An arginine in a loop of the target, a LuxR family transcriptional regulator from a Betaproteobacteria bacterium, lies where both chains of an antibody Fv meet it. Beside that loop is a helix bearing a phenylalanine and several basic residues.

Target: MLRRRPQPEAHRRSRRASETETLNAFAATRGLTPAEMGVLTLLLDGKTPKEIAATRGVAISTVRTQLKRLFAKTGTRRQADLVRWALGGS

Starting antibody: VH: QVQLLESGGKLVKPGGSLRLSCAASGFLDDDGAMIWIRQAPGKGLEWISYIFLLNGNKIYADSLMGRFTISRDNAKNSLYLQMNSLRTEDTAVYYCARDDFQFDDDDTIIWVIVHWGQGTLVTVSS VL: DIVMTQSPLSLPVTPGEPASISCRSSQSLLDSDGNNDLEWYLQKPGQSPQLLIYLDSERASGVPDRFSGSGSGTDFTLKISRVEAEDAGVYYCMQSYRDPLTFGGGTKVEIK

Backbone model:
Amino acid sequence: MLRRRPQPEAHRRSRRASETETLNAFAATRGLTPAEMGVLTLLLDGKTPKEIAATRGVAISTVRTQLKRLFAKTGTRRQADLVRWALGGS
Amino acid sequence: QVQLLESGGKLVKPGGSLRLSCAASGFLDDDGAMIWIRQAPGKGLEWISYIFLLNGNKIYADSLMGRFTISRDNAKNSLYLQMNSLRTEDTAVYYCARDDFQFDDDDTIIWVIVHWGQGTLVTVSS
Amino acid sequence: DIVMTQSPLSLPVTPGEPASISCRSSQSLLDSDGNNDLEWYLQKPGQSPQLLIYLDSERASGVPDRFSGSGSGTDFTLKISRVEAEDAGVYYCMQSYRDPLTFGGGTKVEIK
Repeated sequence: MLRRRPQPEAHRRSRRASETETLNAFAATRGLTPAEMGVLTLLLDGKTPKEIAATRGVAISTVRTQLKRLFAKTGTRRQADLVRWALGGS
Repeated sequence: QVQLLESGGKLVKPGGSLRLSCAASGFLDDDGAMIWIRQAPGKGLEWISYIFLLNGNKIYADSLMGRFTISRDNAKNSLYLQMNSLRTEDTAVYYCARDDFQFDDDDTIIWVIVHWGQGTLVTVSS
Repeated sequence: DIVMTQSPLSLPVTPGEPASISCRSSQSLLDSDGNNDLEWYLQKPGQSPQLLIYLDSERASGVPDRFSGSGSGTDFTLKISRVEAEDAGVYYCMQSYRDPLTFGGGTKVEIK
């Protein structure tokens, strides 16, 4: 049923835009740096810390520090809560 | 090694206020969070709140509805719980604990509560 | 909030015999790293809780190998292969998947 509608891809792009706006608002409200925002985006995509380090071209120790700051700035200690708050559960 | 020592528990009347303290030693970095957890007599454990060591961000259990405030004095390496509008159901042993943020050899994110204080008893009775 | 349900409430055990404690969560505790965010604590008489198992199956430092944890998403088990007198106390599961952290109601292990 859903894939028979004339605009399934437009609908999906609209959801991505809404999620992006929510994520940007979350990041701005918590005062995330561009680096921390980059880490958050990859974490929400399900990347491991090693994958994040590889993708961003930084040492694993740098990612560890950024994750510590990210959790402290967002006021979350659990990844599930971070996902919930970042995507609209605030 | 982290050592935690709670103090300040005593008998108070309903509607009263009380401030609990947790003296911490062995804090070498800003990793993780400090936590208050309570245990009513004959009952299980209930998480109350925590505070992130890095920046002081605070999280509370919804059930407390703003009656309790966690705070930290970095200079004294101390954690506090200010309890207001106390009720008989707040009678419990109150523990402070440390929730460590660390990584294993596979870089898996680990949050683990290893260090607990001995507890301090708060009794709320008319 | 995630509800944690433990059974049995009380478990009398003869020394040297196995013990098994069950914990069930109201929703999956499986995180994006593939770990179950479930801890086990022991509170011995007159003491504060002490960590036994984290991430469902990992023994904390100093915990004897007679303790083992296992589980799948929502159903978790703590096993003691041969109970010793020092194992008496109340065992709690706790979910660390999301805030608020919530505990099971406890299982009192008594040595007969």

The structures and binding effects here are model predictions, and experiments might show something different. Numbering runs sequentially along each chain, with no antibody scheme, and the loop arginine is target Arg77. Each design is compared with the parent, the best design so far, and its changes carry forward only if it becomes the new parent.

## Light-chain 99

How does changing light-chain Asp99 to Leu, close to target Asp81, affect affinity? It probably raises it greatly, and this design becomes the parent. The CDR-L3 leucine rests against target Arg77, and its backbone hydrogen-bonds to Asp81. Replacing a repelling charge with nonpolar contact likely explains the gain.

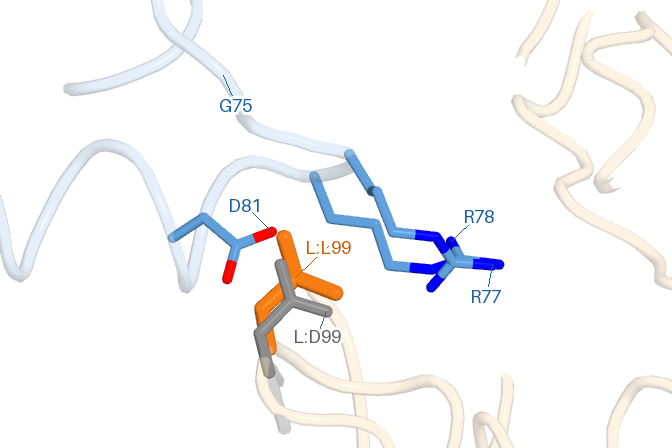
Light-chain Asp99 (gray) to Leu (orange), with target Arg77, Arg78 and Asp81 in blue. Each close-up shows one of several predicted models, with close polar atoms joined by dashes; some don't hold up in repeat predictions, and the text doesn't count them.

## Heavy-chain 31 and 107

Heavy-chain Asp31 and Asp107 form salt bridges with target Lys68 and Arg64, respectively. Would Asp31 to Glu and Asp107 to His be worth keeping? No, predicted binding declines sharply. Glutamate keeps its bridge, but histidine leaves target Arg64, Lys50 and Ile60 for Pro49. The lost charge pair is a plausible cause, though neither change is tested alone.

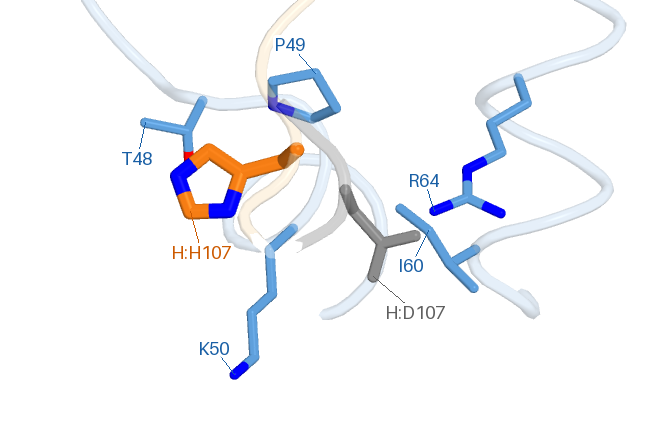
Heavy-chain Asp107 to His, with target Pro49, Lys50, Ile60 and Arg64.

## Heavy-chain 99 and light-chain 37

True or false: heavy-chain Asp99 to Glu and light-chain Asp37 to Asn, altering the respective salt-bridge partners of target Arg77 and Arg78, would cost binding? True, much predicted binding is lost. The antibody cannot be placed reliably, so its new contacts are unknown. These pairings may depend on both side-chain length and charge.

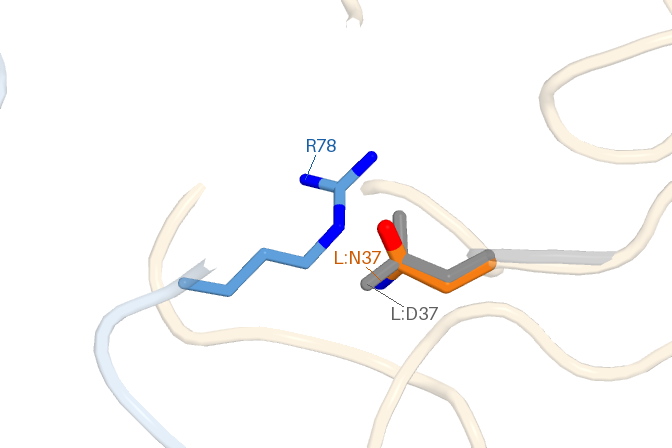
Light-chain Asp37 to Asn, overlaid on the parent's pose beside target Arg78.

## Heavy-chain 31 and 57

Heavy-chain Asp31 pairs with target Lys68, and heavy-chain Asn57 hydrogen-bonds to the backbone of target Ala72. How do Asp31 to Glu and Asn57 to Asp change affinity? They probably lower it greatly. Glutamate now bridges to target Arg69 and aspartate to Arg30, while heavy-chain Phe52 loses target Phe71 and Ala72. The new bridges seem a poor trade for that packing.

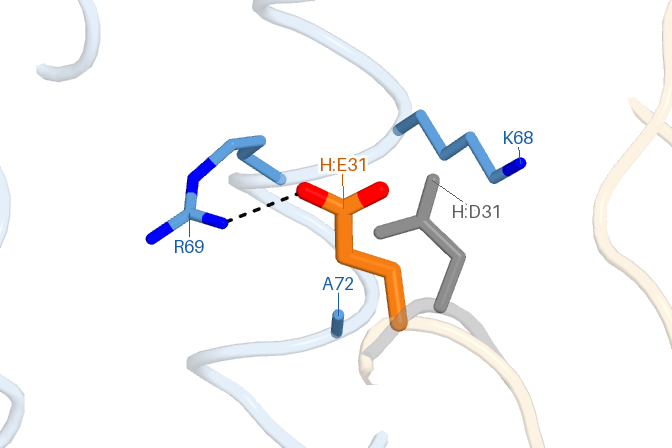
Heavy-chain Asp31 to Glu near target Lys68, Arg69 and Ala72, with the parent overlaid on the new pose.

## Heavy-chain 111

Heavy-chain Trp111, in CDR-H3, lies against target Phe71, Arg77 and Arg78. If Trp111 to Tyr were adopted, would it be worth keeping? No, modelled binding declines. Tyrosine's backbone hydrogen-bonds to both arginines, but it packs only against Arg77. In this parent, the smaller ring may fill the space less well.

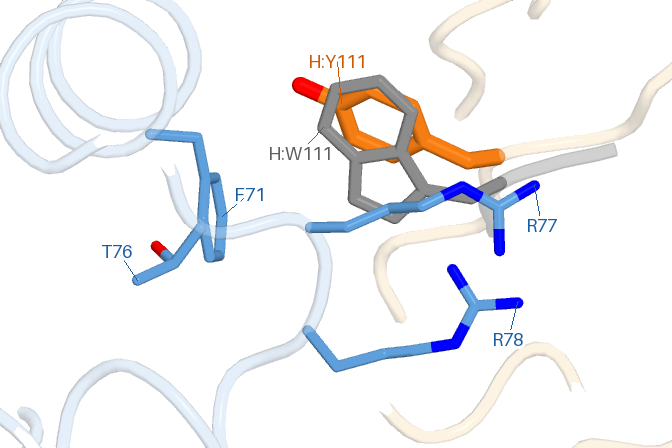
Heavy-chain Trp111 to Tyr near target Phe71, Arg77 and Arg78, with the parent overlaid on the new pose.

## Heavy-chain 52 and 103

Heavy-chain Phe52 touches target Phe71, Ala72, Gly75 and Thr76, while heavy-chain Phe103 touches target Arg64 and Leu67. True or false: Phe52 to Tyr and Phe103 to Tyr would cost binding? False, the design gains predicted binding and becomes the parent.

The tyrosines hydrogen-bond to the target's Thr76 backbone and Lys68, respectively. The pose also shifts, bringing the backbones of heavy-chain Asp105 and Asp106 to target Lys50. The hydroxyls likely help by adding polar contacts to aromatic packing, though their separate shares are unknown.

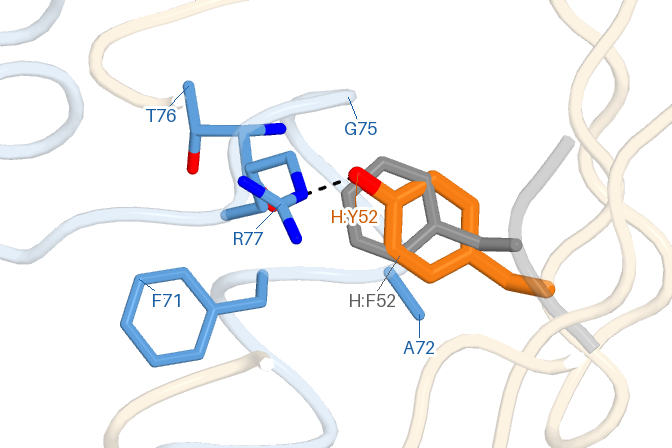
Heavy-chain Phe52 to Tyr, with target Phe71, Ala72, Gly75 and Thr76.

## Heavy-chain 54 and 105

Heavy-chain Leu54 meets target Lys68, Arg69 and Ala72, and heavy-chain Asp105 bonds through its backbone to target Lys50. What do Leu54 to Phe and Asp105 to Ser do to affinity? They probably lower it. Serine keeps the backbone bond, but target Lys68 loses both its contact with heavy-chain position 54 and its bridge to heavy-chain Asp31. The bulkier ring may disturb that patch.

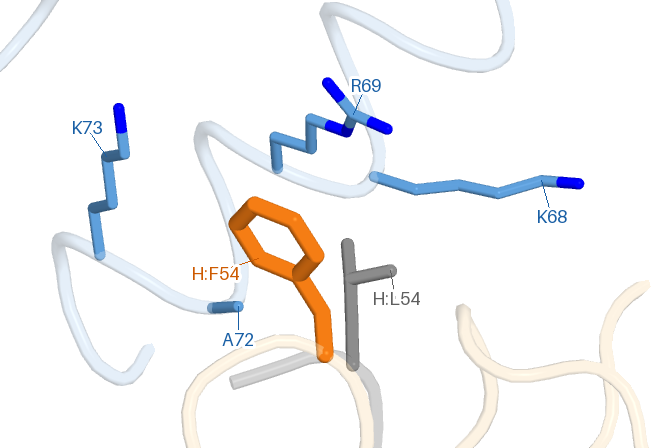
Heavy-chain Leu54 to Phe, with target Lys68, Arg69 and Ala72.

## Heavy-chain 31 and light-chain 96

Heavy-chain Asp31 pairs with target Lys68, and light-chain Ser96 hydrogen-bonds to target Arg77 and Arg78. Would Asp31 to Arg with Ser96 to Leu be worth adopting? No, computed binding falls steeply. The new arginine puts a positive charge beside Lys68, while Arg78 loses the serine's bond and a bridge to light-chain Glu39. Repulsion and lost polar contacts could both contribute.

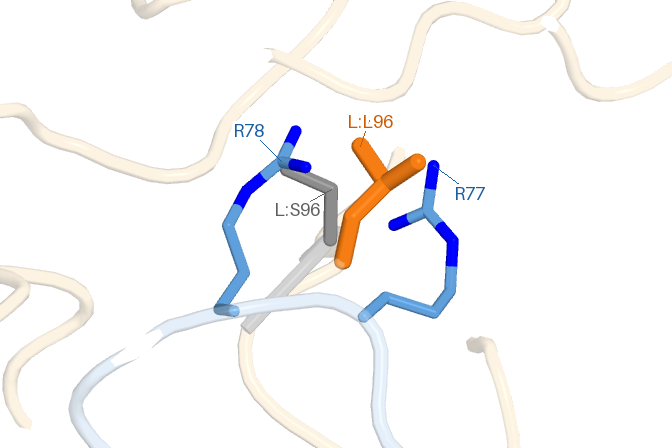
Light-chain Ser96 to Leu, with target Arg77 and Arg78.

## Heavy-chain 52 and light-chain 96

True or false: heavy-chain Tyr52 to Trp, against target Phe71, and light-chain Ser96 to Asn, at target Arg77 and Arg78, would cost binding? True, the predicted loss is large. Tryptophan keeps the bond to target Thr76 but leaves Phe71, and asparagine bonds only to Arg77. Either larger side chain may be a poor fit.

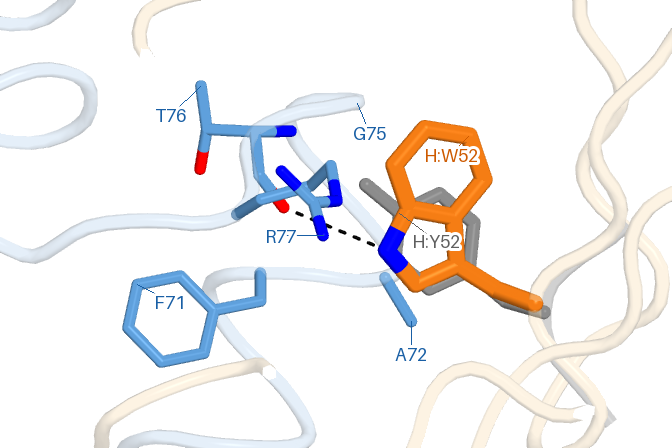
Heavy-chain Tyr52 to Trp, with target Phe71, Ala72, Gly75 and Thr76.

## Light-chain 96 and 101

Light-chain Ser96 bonds to target Arg77 and Arg78, and light-chain Leu101 leans on the former. How do Ser96 to Tyr and Leu101 to Asn change affinity? They probably lower it substantially. Tyrosine touches both arginines but hydrogen-bonds only to Arg77, which asparagine hardly reaches. The ring apparently cannot make up for the lost Arg78 bond and leucine packing.

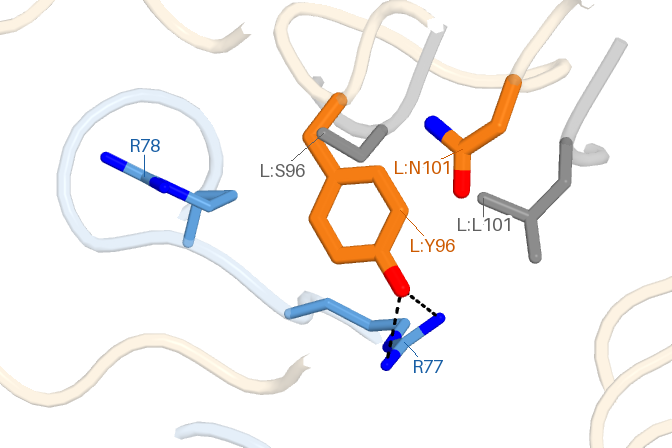
Light-chain Ser96 to Tyr and Leu101 to Asn, with target Arg77 and Arg78.

## Heavy-chain 111 and light-chain 35

Heavy-chain Trp111 now rests on target Phe71 and Arg77, while light-chain Asn35 in CDR-L1 has no consistent target contact. Would Trp111 to Tyr with Asn35 to Tyr be worth keeping? Yes, predicted binding improves, making this the parent.

Heavy-chain Tyr111 retains tryptophan's contacts, light-chain Tyr35 reaches target Pro6, and light-chain Asp33 gains a hydrogen bond to target Gln79. Since Trp111 to Tyr alone fares worse in an earlier parent, its effect may depend on the companion change or the shifted pose.

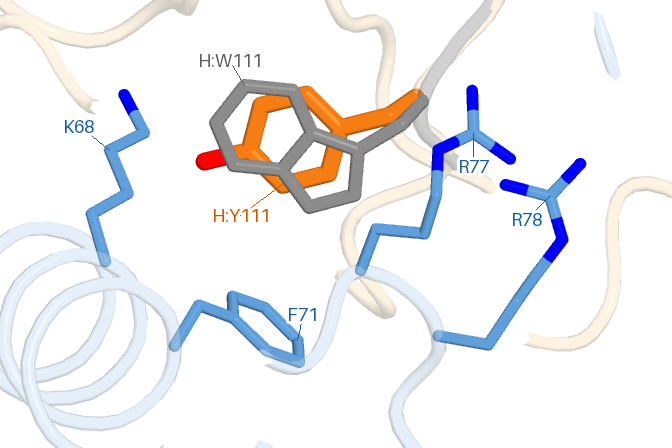
Heavy-chain Trp111 to Tyr near target Phe71, Arg77 and Arg78, with the previous parent overlaid on the new pose.

## Light-chain 33 and 98

Light-chain Asp33 bonds to target Arg5 and Gln79, and light-chain Arg98 touches target Asp81 near Arg84. True or false: Asp33 to Ser and Arg98 to Phe would cost binding? True, modelled binding drops. Phenylalanine lies against Asp81 and Arg84, but serine loses Arg5 and only grazes Gln79. Losing the Arg5 salt bridge may outweigh any relief of repulsion at Arg84.

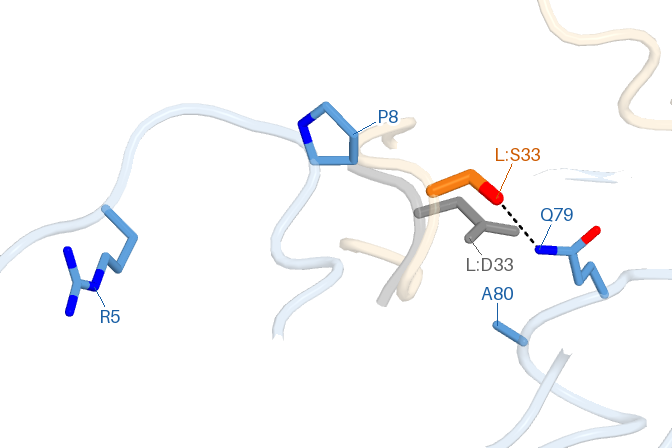
Light-chain Asp33 to Ser, with target Arg5 and Gln79.

## Heavy-chain 99 and light-chain 101

Target Arg77 forms a salt bridge with heavy-chain Asp99 and rests against light-chain Leu101. How do Asp99 to Tyr and Leu101 to Thr affect affinity? They probably lower it sharply. Both replacements scarcely reach Arg77, suggesting that it is left short of a countercharge and nonpolar support.

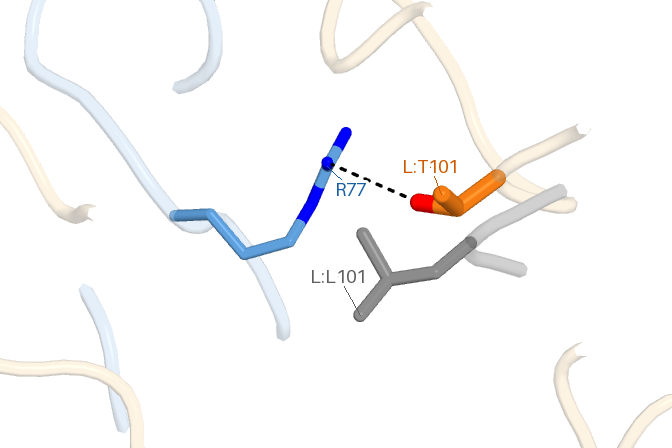
Light-chain Leu101 to Thr, with target Arg77.

## Heavy-chain 106 and 111

Heavy-chain Asp106 bridges to target Arg5, and the backbone of heavy-chain Tyr111 bonds to target Arg77 and Arg78. Would Asp106 to Tyr and Tyr111 to Phe be worth keeping? No, binding is expected to decline. The new tyrosine touches target Arg4 but gives up the bridge, and phenylalanine keeps its packing but lacks the Arg78 bond. Either loss could be responsible.

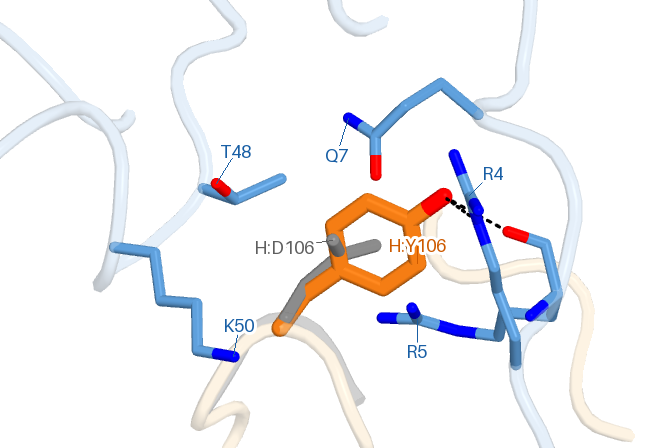
Heavy-chain Asp106 to Tyr, with target Arg4, Arg5, Thr48 and Lys50.

## Heavy-chain 104 and light-chain 31

Heavy-chain Asp104 touches target Leu2, and light-chain Asp31 touches target Ala80. True or false: Asp104 to Ile and Asp31 to Leu would cost binding? True, predicted binding weakens. Neither replacement settles against its nonpolar neighbour, and the pose shifts, breaking the backbone bonds from heavy-chain Asp105 and Asp106 to target Lys50. The original aspartates may help position their loops.

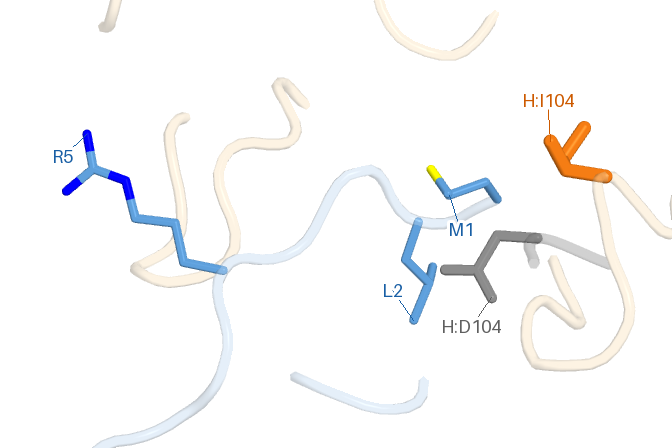
Heavy-chain Asp104 to Ile, with target Met1, Leu2 and Arg5.

## Heavy-chain 57 and light-chain 98

Heavy-chain Asn57 bonds to the backbone of target Ala72, and light-chain Arg98 touches target Asp81. How do Asn57 to Arg and Arg98 to Gln change affinity? They probably lower it. The new arginine bonds to the backbone of target Lys73 but approaches Arg30, while glutamine only brushes Asp81. New repulsion and thinner light-chain contact are plausible causes.

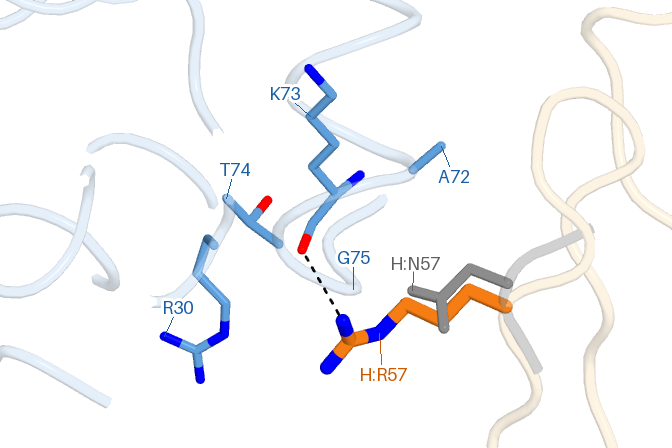
Heavy-chain Asn57 to Arg, with target Arg30, Ala72, Lys73 and Gly75.

## Heavy-chain 31

Heavy-chain Asp31, in CDR-H1, pairs with target Lys68. If Asp31 to Ser were adopted alone, would it be worth keeping? No, computed binding declines. Serine still touches the lysine but cannot form a salt bridge, which suggests that the charge itself matters.

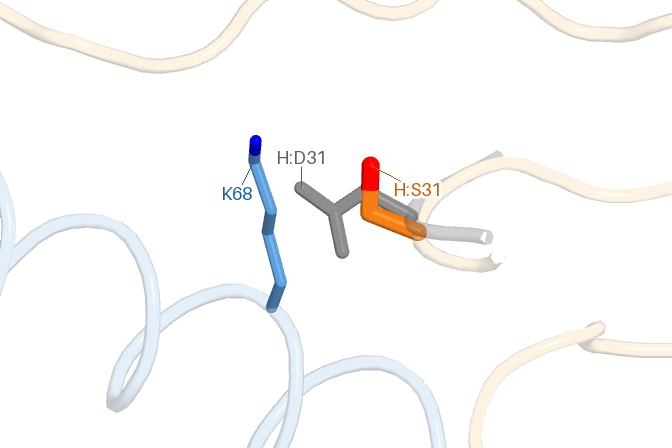
Heavy-chain Asp31 to Ser, with target Lys68.

## Heavy-chain 109

Heavy-chain Ile109, in CDR-H3, sits against Arg64, Leu67, Lys68 and Phe71 on the target's helix. True or false: Ile109 to Ala would cost binding? True, much predicted binding is lost. Of those contacts alanine keeps only Phe71, though it adds a backbone bond to target Gln79. A methyl group is likely too small to cover this surface.

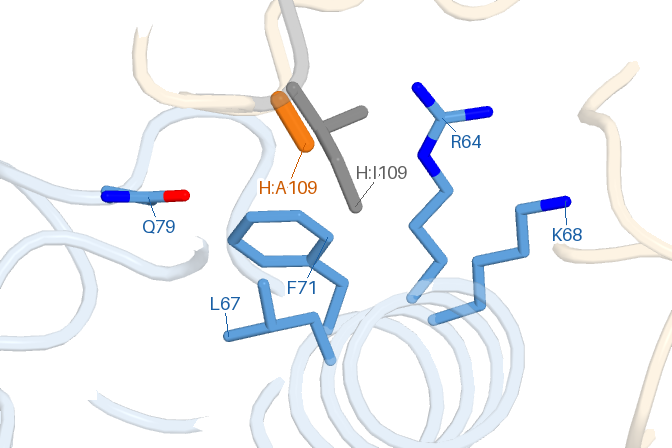
Heavy-chain Ile109 to Ala, with target Arg64, Leu67, Lys68, Phe71 and Gln79.

## What does this target want?

The best design carries light-chain Asp99 to Leu and Asn35 to Tyr, with heavy-chain Phe52 to Tyr, Phe103 to Tyr and Trp111 to Tyr. It is predicted to bind far better than the starting antibody, and its interface is modelled with confidence.

Final antibody: VH: QVQLLESGGKLVKPGGSLRLSCAASGFLDDDGAMIWIRQAPGKGLEWISYIYLLNGNKIYADSLMGRFTISRDNAKNSLYLQMNSLRTEDTAVYYCARDDFQYDDDDTIIYVIVHWGQGTLVTVSS VL: DIVMTQSPLSLPVTPGEPASISCRSSQSLLDSDGYNDLEWYLQKPGQSPQLLIYLDSERASGVPDRFSGSGSGTDFTLKISRVEAEDAGVYYCMQSYRLPLTFGGGTKVEIK

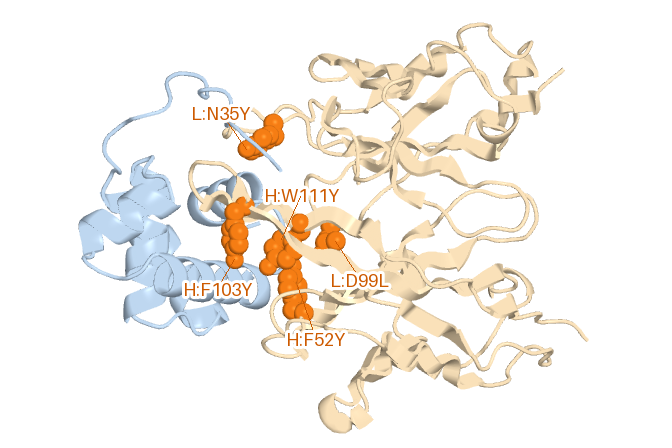
The final complex, with the target pale blue, the antibody pale orange and the changed side chains as orange spheres.

The predictions favor well-placed acids facing the target's basic residues. Heavy-chain Asp31, Asp99, Asp106 and Asp107 meet target Lys68, Arg77, Arg5 and Arg64, respectively. Light-chain Asp37 and Glu39 meet target Arg78, and light-chain Asp33 meets target Arg5. Of these acids, only heavy-chain Asp31 is tested alone. Near target Asp81 the preference reverses, and leucine is favored over aspartate at light-chain 99.

They also favor a substantial nonpolar side chain at heavy-chain 109, against the helix. Paired changes suggest keeping leucine at light-chain 101 beside target Arg77, a small hydrogen-bonding serine at light-chain 96, and tyrosines at heavy-chain 52 and 103 and light-chain 35. Heavy-chain 111 appears to need a ring that reaches target Phe71.

The predictions argue against putting like charges together, enlarging light-chain 96, shrinking heavy-chain 109, or giving up an established salt bridge for extra bulk.